The site on PsbQ, a photosystem II protein from cyanobacteria, posed a problem of mixed chemistry. Its helices and neighbouring loops set phenylalanines, a methionine and other oily groups among arginines and lysines, so a nanobody had to cover nonpolar surface while accommodating positive charge. All structures and effects here came from computation, not experiment.

Target sequence: MLRVPGVVADLTTSLTVEEKVAFRRQSIRVMKEQFELATVAAKAQDYAIARDNFFVPGRRIWFMFGGTIKRQSPTLYEPLQSRLNRINTSLGQSRPQQNALMSDLQEVNRLMQQAVTTSDANL

Starting nanobody: QVQLVESGGGLVQAGGSLRLSCAASGFTFSIADMWWYRQAPGKEREWVAAINAEDGDTWYADSVKGRFTISRDNAKNTVYLQMNSLKPEDTAVYYCNVAELRRDGRFRDYWGQGTQVTVSA

Predicted structure:
């Protein structure tokens, strides 16, 4: 069920405990991918695309699954939340500070890779 | 089939309170994060509040933080929005939302029909 490419989980499907765990893990991977897409767009200074990937899919997924990171890896959660808040403020401006934004995005990407690794180990 | 049914809207004077409810069915409620959105006349739908299914963490739009409280009751498949210190600018149709997350990071959203909240001066 949860191995279907392009679909994380169908809300209409009853899920076992194992399937719920796989859904959470896959959602963390999707979140990482969305932050990477926002980073690519921000590097190209396409801030409209960076905002689209950061706010709607990235921040919404973070809300859904950031609690998983908080429970499994609290030392990753605090720096991630701090950096995501800074990026949120920066991308809310018409002209983001490019070097600071890129530094924050690159650090989020590094920390998210650790979160993926930790999520896999704890499952 | 996913169903979301909002209730509890009404007319209230500024400074008053309302509690909205959203009854959910057709999906595994206990694993689904729930959102509230609102849409004022002539404006785009805007996010208001969210509640995480796993740990109960909440997140609010700046315009409602400190006045609104989202909560959930998994036994009743219901999400709530307690709205205090209401202002005329809170006047809107309030929508409950649940979403499927696709692998490409896009959401498929499901919406209720909405419940009208009107706050008079």
């Amino acid at each position: 069920m949860l191995r279907v490419p392009g679909v994380v989980a169908d809300l209409t499907t009853s899920l076992t405990v194992e399937e719920k765990v796989a859904f959470r893990r896959q959602s963390i991977r999707v979140m990482k991918e969305q932050f990477e897409l926002a980073t690519v767009a921000a590097k190209a200074q396409d801030y409209a695309i960076a905002r689209d990937n950061f706010f709607v899919p990235g921040r919404r997924i973070w809300f859904m699954f950031g609690g998983t990171i908080k429970r499994q890896s609290p030392t990753l959660y605090e720096p991630l939340q701090s950096r995501l808040n800074r990026i949120n403020t920066s991308l809310g401006q018409s002209r983001p500070q490019q070097n600071a934004l890129m530094s924050d995005l690159q650090e989020v990407n590094r920390l998210m890779q650790q979160a993926v690794t930790t999520s896999d180990a704890n499952l | 089939q996913v169903q979301l049914v909002e209730s509890g809207g009404g007319l209230v004077q500024a400074g008053g309170s309302l509690r909205l409810s959203c009854a959910a069915s057709g999906f595994t409620f206990s694993i689904a994060d729930m959102w509230w959105y609102r849409q004022a006349p002539g404006k785009e739908r805007e996010w208001v509040a969210a509640i995480n299914a796993e740990d109960g963490d909440t997140w609010y739009a700046d315009s409602v933080k400190g006045r609104f409280t989202i909560s959930r009751d998994n036994a009743k498949n219901t999400v709530y929005l307690q709205m205090n210190s209401l202002k005329p600018e809170d006047t809107a149709v309030y929508y409950c939302n649940v979403a499927e997350l696709r692998r490409d990071g896009r959401f498929r959203d499901y919406w209720g029909q909405g419940t009208q909240v009107t706050v008079s001066a």

Numbering ran sequentially along each chain, without an antibody scheme. Each step mutated the reference, the best nanobody so far, and was compared with it.

## Step 1: Leu101Arg

Swapping in Leu101Arg gave a weaker predicted binder. In CDR3, the leucine had rested against target Ile61 and Phe65 and shared a backbone hydrogen bond with target Val8. The variant could not be placed reliably, perhaps because a charge suited that oily patch poorly.

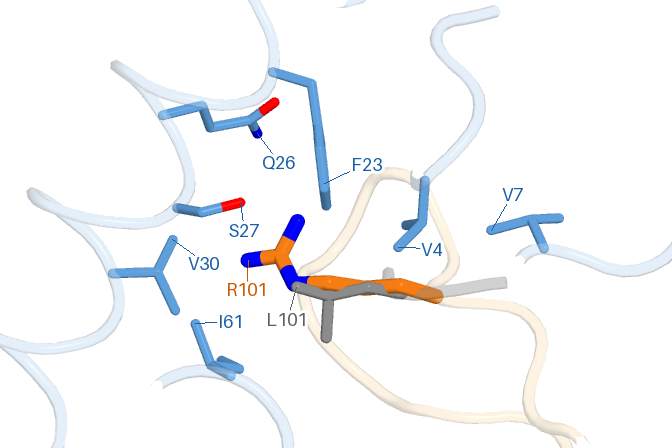
Leu101Arg near target Phe23, Val30 and Ile61, with the old side chain gray, the new one orange and target residues blue. Throughout, dashed lines are the polar contacts of just the one model drawn; the description keeps to bonds found in a majority of the models.

## Step 2: Asp104Tyr

Relative to the reference, Asp104Tyr made the predicted interaction neither stronger nor weaker. This CDR3 position traded a backbone hydrogen bond to target Gln34 for glancing contact with Val30 and Gln34, suggesting that it contributed little. The mutation was dropped.

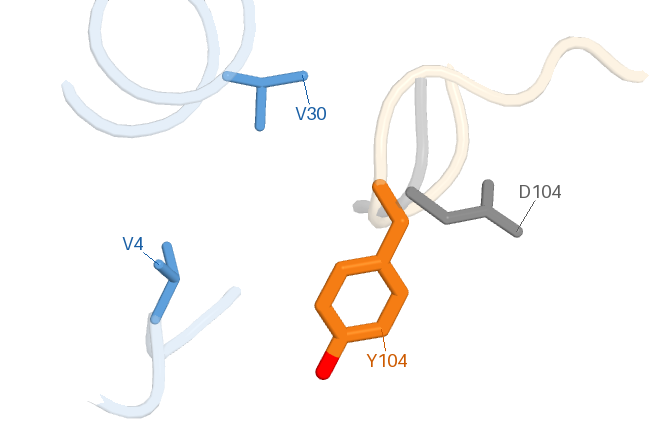
Asp104Tyr with target Val4 and Val30.

## Step 3: Ile31Arg

The verdict on Ile31Arg was improved predicted binding, and it entered the reference. The CDR1 isoleucine had grazed target Lys20, and arginine put a like charge beside it, which could not explain the gain. The benefit may have arisen elsewhere: binder Trp47 met target Arg59, binder Leu101 reached target Phe23, and binder Glu100 escaped the like charge of target Asp10, though it lost a hydrogen bond to target Leu11.

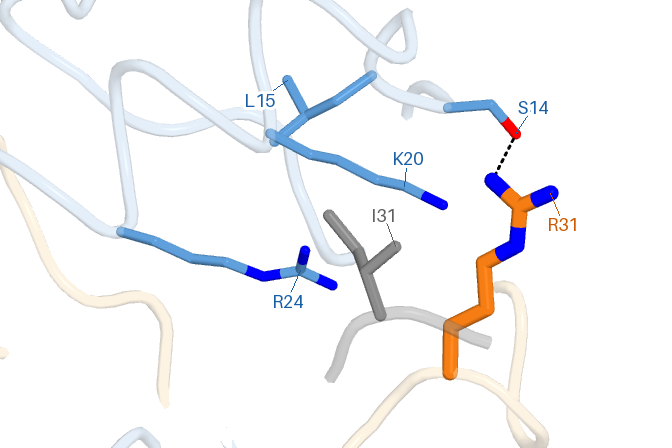
Ile31Arg with target Leu15, Lys20 and Arg24.

## Step 4: Trp35Phe

Trp35Phe greatly weakened predicted binding. The CDR1 tryptophan had lain against target Arg60 and Phe63, and no dependable pose emerged without it. The smaller ring may have left a gap among the surrounding side chains of this design.

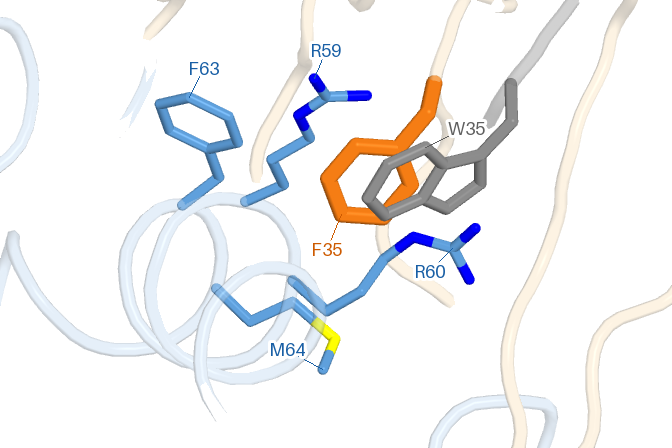
Trp35Phe with target Arg59, Arg60, Phe63 and Met64.

## Step 5: Trp35Ile, Asn52Phe, Trp59Val, Phe107Tyr

With Trp35Ile, Asn52Phe, Trp59Val and Phe107Tyr, the modelled complex seemed far more loosely bound, its arrangement uncertain. The first three positions had all touched target Phe63, with Asn52 also hydrogen bonding to its backbone, while binder Phe107 had covered target Arg60, Ile61 and Met64. Disturbing so much around one ring was plausibly costly, but no single mutation could be blamed.

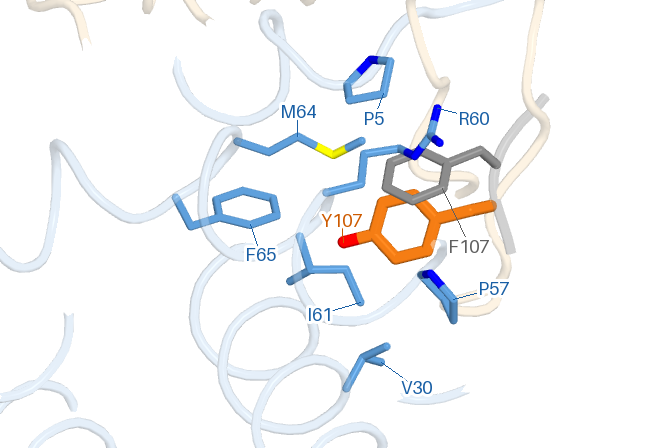
Phe107Tyr with target Pro57, Arg60, Ile61 and Met64.

## Step 6: Ala50Met, Asp57Phe, Trp59Ile, Asn97Tyr

Introducing Ala50Met, Asp57Phe, Trp59Ile and Asn97Tyr produced a much weaker predicted binder with no trustworthy placement. In CDR2, Ala50 and Trp59 had flanked target Phe63 and Asp57 had brushed it; in CDR3, Asn97 had hydrogen bonded to target Arg60. Three larger side chains may have crowded this region.

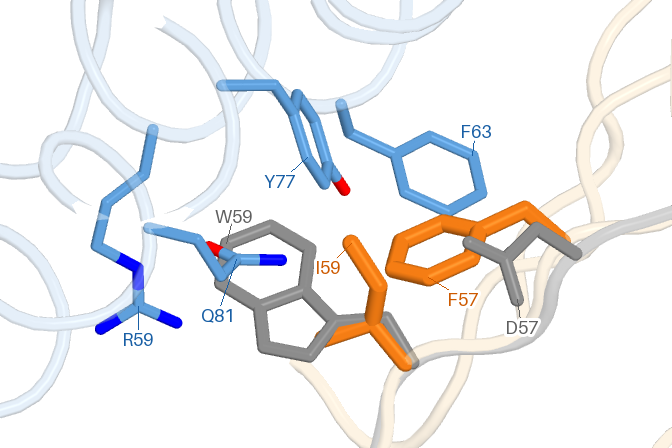
Trp59Ile and Asp57Phe, laid onto the earlier design's pose, with target Arg59, Phe63, Tyr77 and Gln81.

## Step 7: Ala50Leu, Val98Ile, Arg102Phe, Arg103Lys

Against the reference, Ala50Leu, Val98Ile, Arg102Phe and Arg103Lys made the predicted interaction far weaker and left the pose unresolved. The three CDR3 residues had met the target's N-terminal stretch, between Arg3 and Leu11. Another bulky replacement for binder Ala50 hinted at limited room beside target Phe63, although that effect was not isolated.

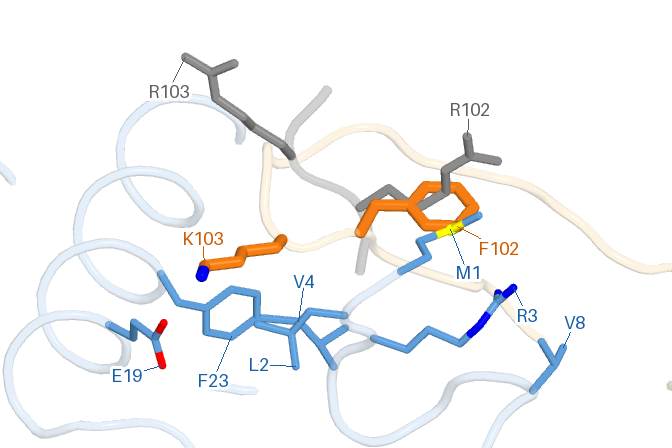
Arg103Lys and Arg102Phe with target Arg3, Val4, Val8 and Phe23.

## Step 8: Asn52Glu, Glu100Ile, Leu101Lys, Phe107Leu

Together, Asn52Glu, Glu100Ile, Leu101Lys and Phe107Leu meant much poorer predicted binding, without a credible pose. Binder Leu101 had nestled among target Phe23, Ile61, Met64 and Phe65, an unlikely home for lysine. Glutamate at binder position 52 also could not donate a side-chain hydrogen bond to the backbone of target Phe63. Either might have contributed.

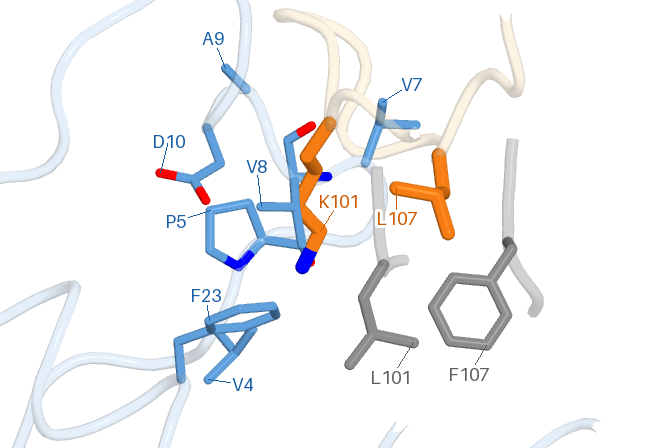
Phe107Leu and Leu101Lys, laid onto the earlier design's pose, with target Val7, Val8 and Phe23.

## Step 9: Gly105Met

Gly105Met left predicted binding essentially unchanged. Where the CDR3 glycine had skimmed target Val30, methionine stretched across Phe23, Gln26, Ser27 and Val30. The pose shifted, and binder Asp57 formed a salt bridge with target Lys70. These contacts brought no net gain, so the reference stood.

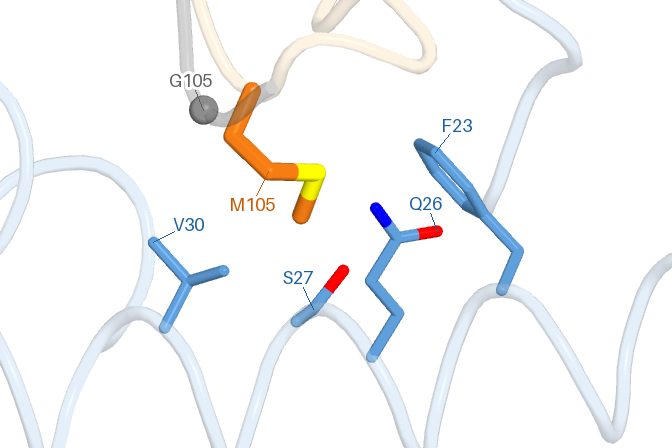
Gly105Met with target Phe23, Gln26, Ser27 and Val30.

## Step 10: Asp33Ser, Asn52Arg, Ala99Pro, Gly105Met

With Asp33Ser, Asn52Arg, Ala99Pro and Gly105Met, the modelled complex seemed more tightly bound, and all four were carried forward. Where asparagine had hydrogen bonded only to the backbone of target Phe63, the longer Arg52 also bonded to target Tyr77 and the backbone of Trp62. Binder Pro99 settled against target Arg60 and Met64, which alanine had scarcely or never reached. Binder Ser33 eased away from target Phe63, and Met105 repeated its earlier contacts.

The pose shifted, pairing binder Asp55 and Asp57 with target Lys70. Methionine alone had been neutral, so the gain probably required one or more of the other mutations.

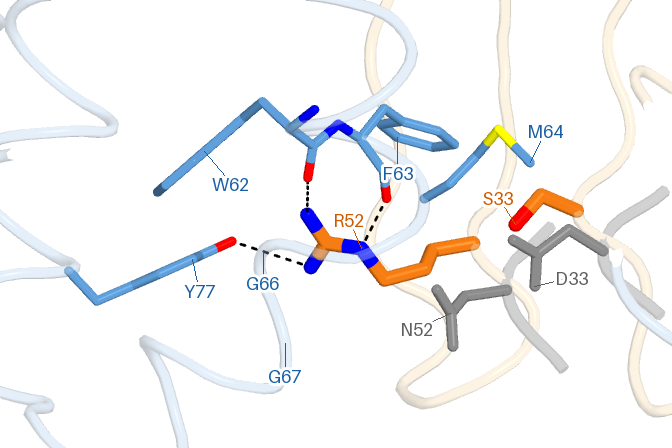
Asn52Arg and Asp33Ser with target Trp62, Phe63, Met64 and Tyr77.

## Step 11: Ala32Lys, Glu54Val, Arg108Ile, Asp109Pro

Swapping in Ala32Lys, Glu54Val, Arg108Ile and Asp109Pro yielded a far weaker predicted binder whose position was indeterminate. The set removed two salt bridges, from binder Glu54 to target Arg71 and from binder Asp109 to target Arg60. That loss may have outweighed any relief from removing binder Arg108 near target Arg3.

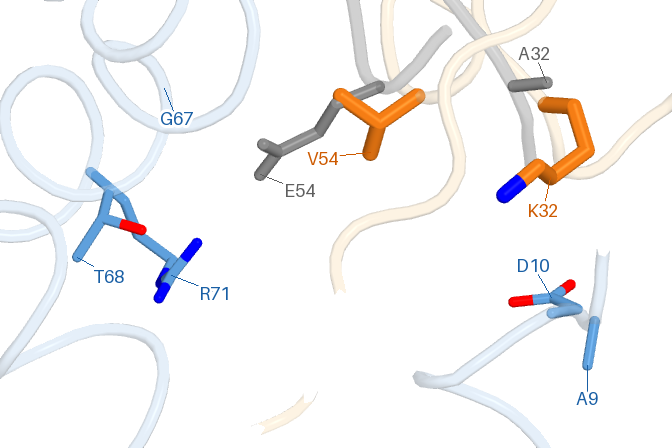
Glu54Val and Ala32Lys with target Asp10, Gly67 and Arg71.

## Step 12: Ser33Lys

Relative to the reference, Ser33Lys made the predicted interaction much weaker. Lysine pressed against target Phe63 and Met64, which the CDR1 serine had only grazed. Binder Arg52 lost target Gly66, and binder Glu54 lost both target Gly67 and its salt bridge to Arg71. The long, charged side chain apparently pushed CDR2 out of place.

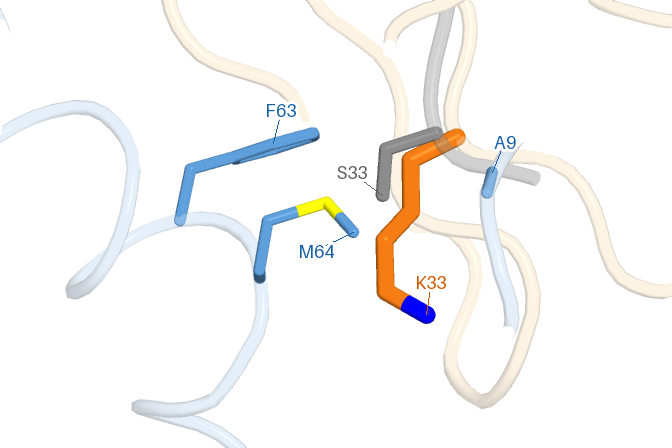
Ser33Lys with target Ala9, Phe63 and Met64.

## Step 13: Arg31Trp

Arg31Trp came down to poorer predicted binding. Tryptophan replaced the like-charge encounter with target Lys20 by direct contact, seemingly a good trade. However, binder Trp59, Asp62 and Phe107 lost their respective contacts with target Trp62, Thr89 and Pro57. Position 31 again appeared to act through distant parts of the interface.

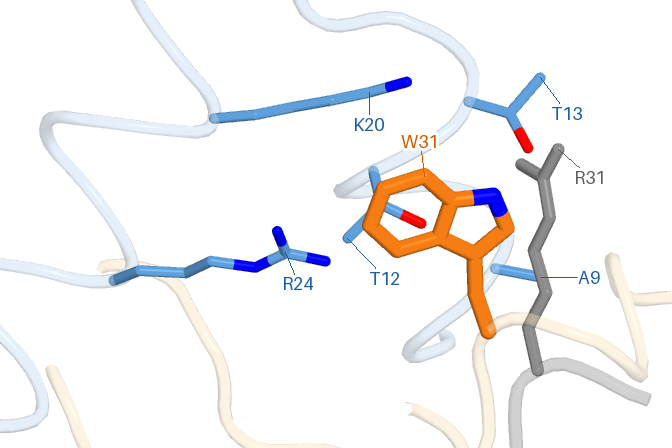
Arg31Trp with target Thr13, Lys20 and Arg24.

## Step 14: Phe27Asp, Arg52Asn, Arg102Met, Asp109Gln

Phe27Asp, Arg52Asn, Arg102Met and Asp109Gln sharply weakened predicted binding, and no convincing pose remained. They removed binder Phe27's ring from target Val7, shortened the side chain that had reached target Trp62 and Tyr77, and neutralized a salt-bridge partner of target Arg60. Their separate costs were unknown.

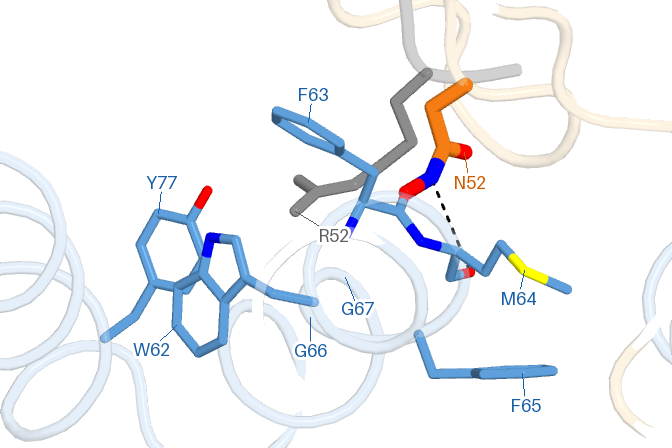
Arg52Asn with target Trp62, Phe63, Gly66 and Tyr77.

## Step 15: Val98Pro

With Val98Pro, the modelled complex seemed far looser and could not be positioned with confidence. The valine had made no steady target contact, so lost contacts offered no explanation. Proline, which restricts the backbone and lacks an amide hydrogen, may have distorted the base of CDR3.

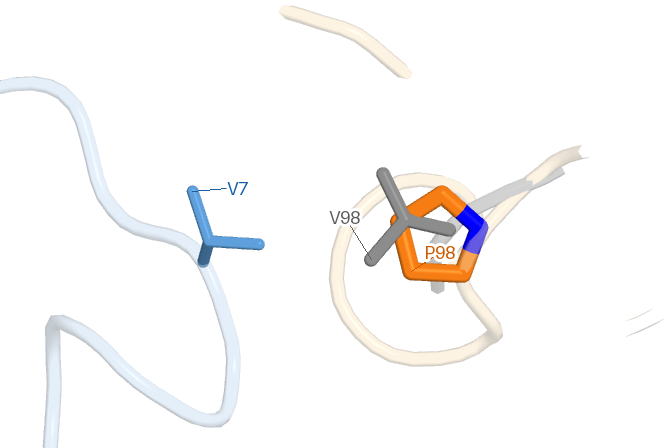
Val98Pro, laid onto the earlier design's pose, with target Val7.

## Step 16: Ala50Thr, Leu101Ile, Arg103Leu, Phe107Tyr

After Ala50Thr, Leu101Ile, Arg103Leu and Phe107Tyr, the nanobody was predicted to bind about as well as the reference, which was retained. Binder Thr50 still touched target Phe63, Ile101 stayed against target Phe23 and Phe65, and position 103 moved from target Leu11 to Leu15 and Phe23. Binder Tyr107 gained a hydrogen bond to the backbone of target Val56 but gave up Pro57, Ile61 and Met64. Gains and losses presumably balanced.

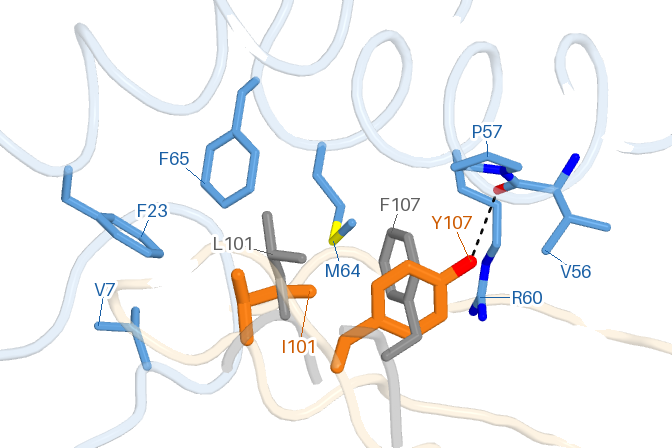
Leu101Ile and Phe107Tyr with target Phe23, Val56, Arg60 and Phe65.

## Step 17: Trp35Phe

Compared with the reference, Trp35Phe made the predicted interaction far stronger, and it was kept. Phenylalanine retained tryptophan's contacts with target Arg60 and Phe63 and added Met64, although binder Trp59 lost target Arg59 and Trp62. The same mutation had been very damaging in step 4. The intervening mutations of step 10, with their shifted pose, had presumably created surroundings that suited the smaller ring.

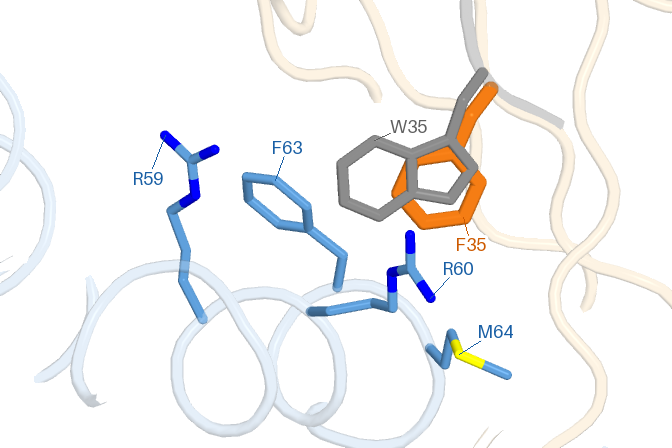
Trp35Phe with target Arg59, Arg60, Phe63 and Met64.

## The resulting design

The best design carried Ile31Arg, Asp33Ser, Trp35Phe, Asn52Arg, Ala99Pro and Gly105Met. It was predicted to bind far better than the start, with a confidently modelled interface.

Final nanobody: QVQLVESGGGLVQAGGSLRLSCAASGFTFSRASMFWYRQAPGKEREWVAAIRAEDGDTWYADSVKGRFTISRDNAKNTVYLQMNSLKPEDTAVYYCNVPELRRDMRFRDYWGQGTQVTVSA

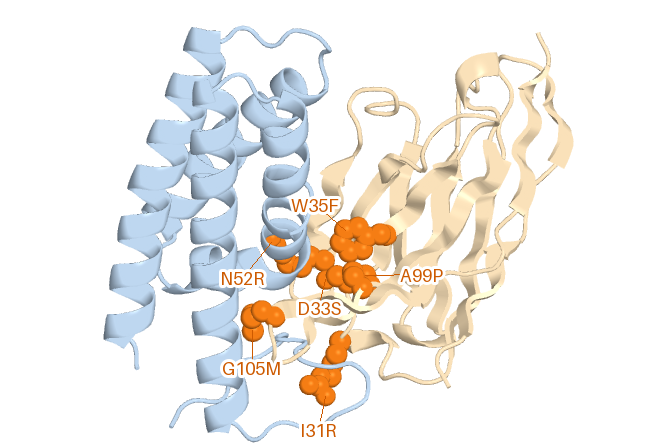
The final complex, with the target pale blue, the binder pale orange and side chains that differ from the start as orange spheres.

The predictions favored a close fit around target Arg60, Phe63 and Met64, using aromatic binder residues at 35, 47, 59 and 107, small ones at 33 and 50, and proline at 99. The preferred ring size at 35 depended on the rest of the design. They also favored an aliphatic residue at binder position 101 against target Phe23 and Phe65. Around this core, binder Arg52 supplied hydrogen bonds, while acids at 54, 55, 57 and 109 paired with target Arg71, Lys70 and Arg60, though none of these was tested alone. Arginine was preferred at binder position 31 despite the nearby target Lys20.

The predictions disfavored positive charge at binder positions 33 and 101, proline at 98, and combinations that put bulk at 50 or removed salt bridges. Extra contact alone did not reliably improve predicted binding.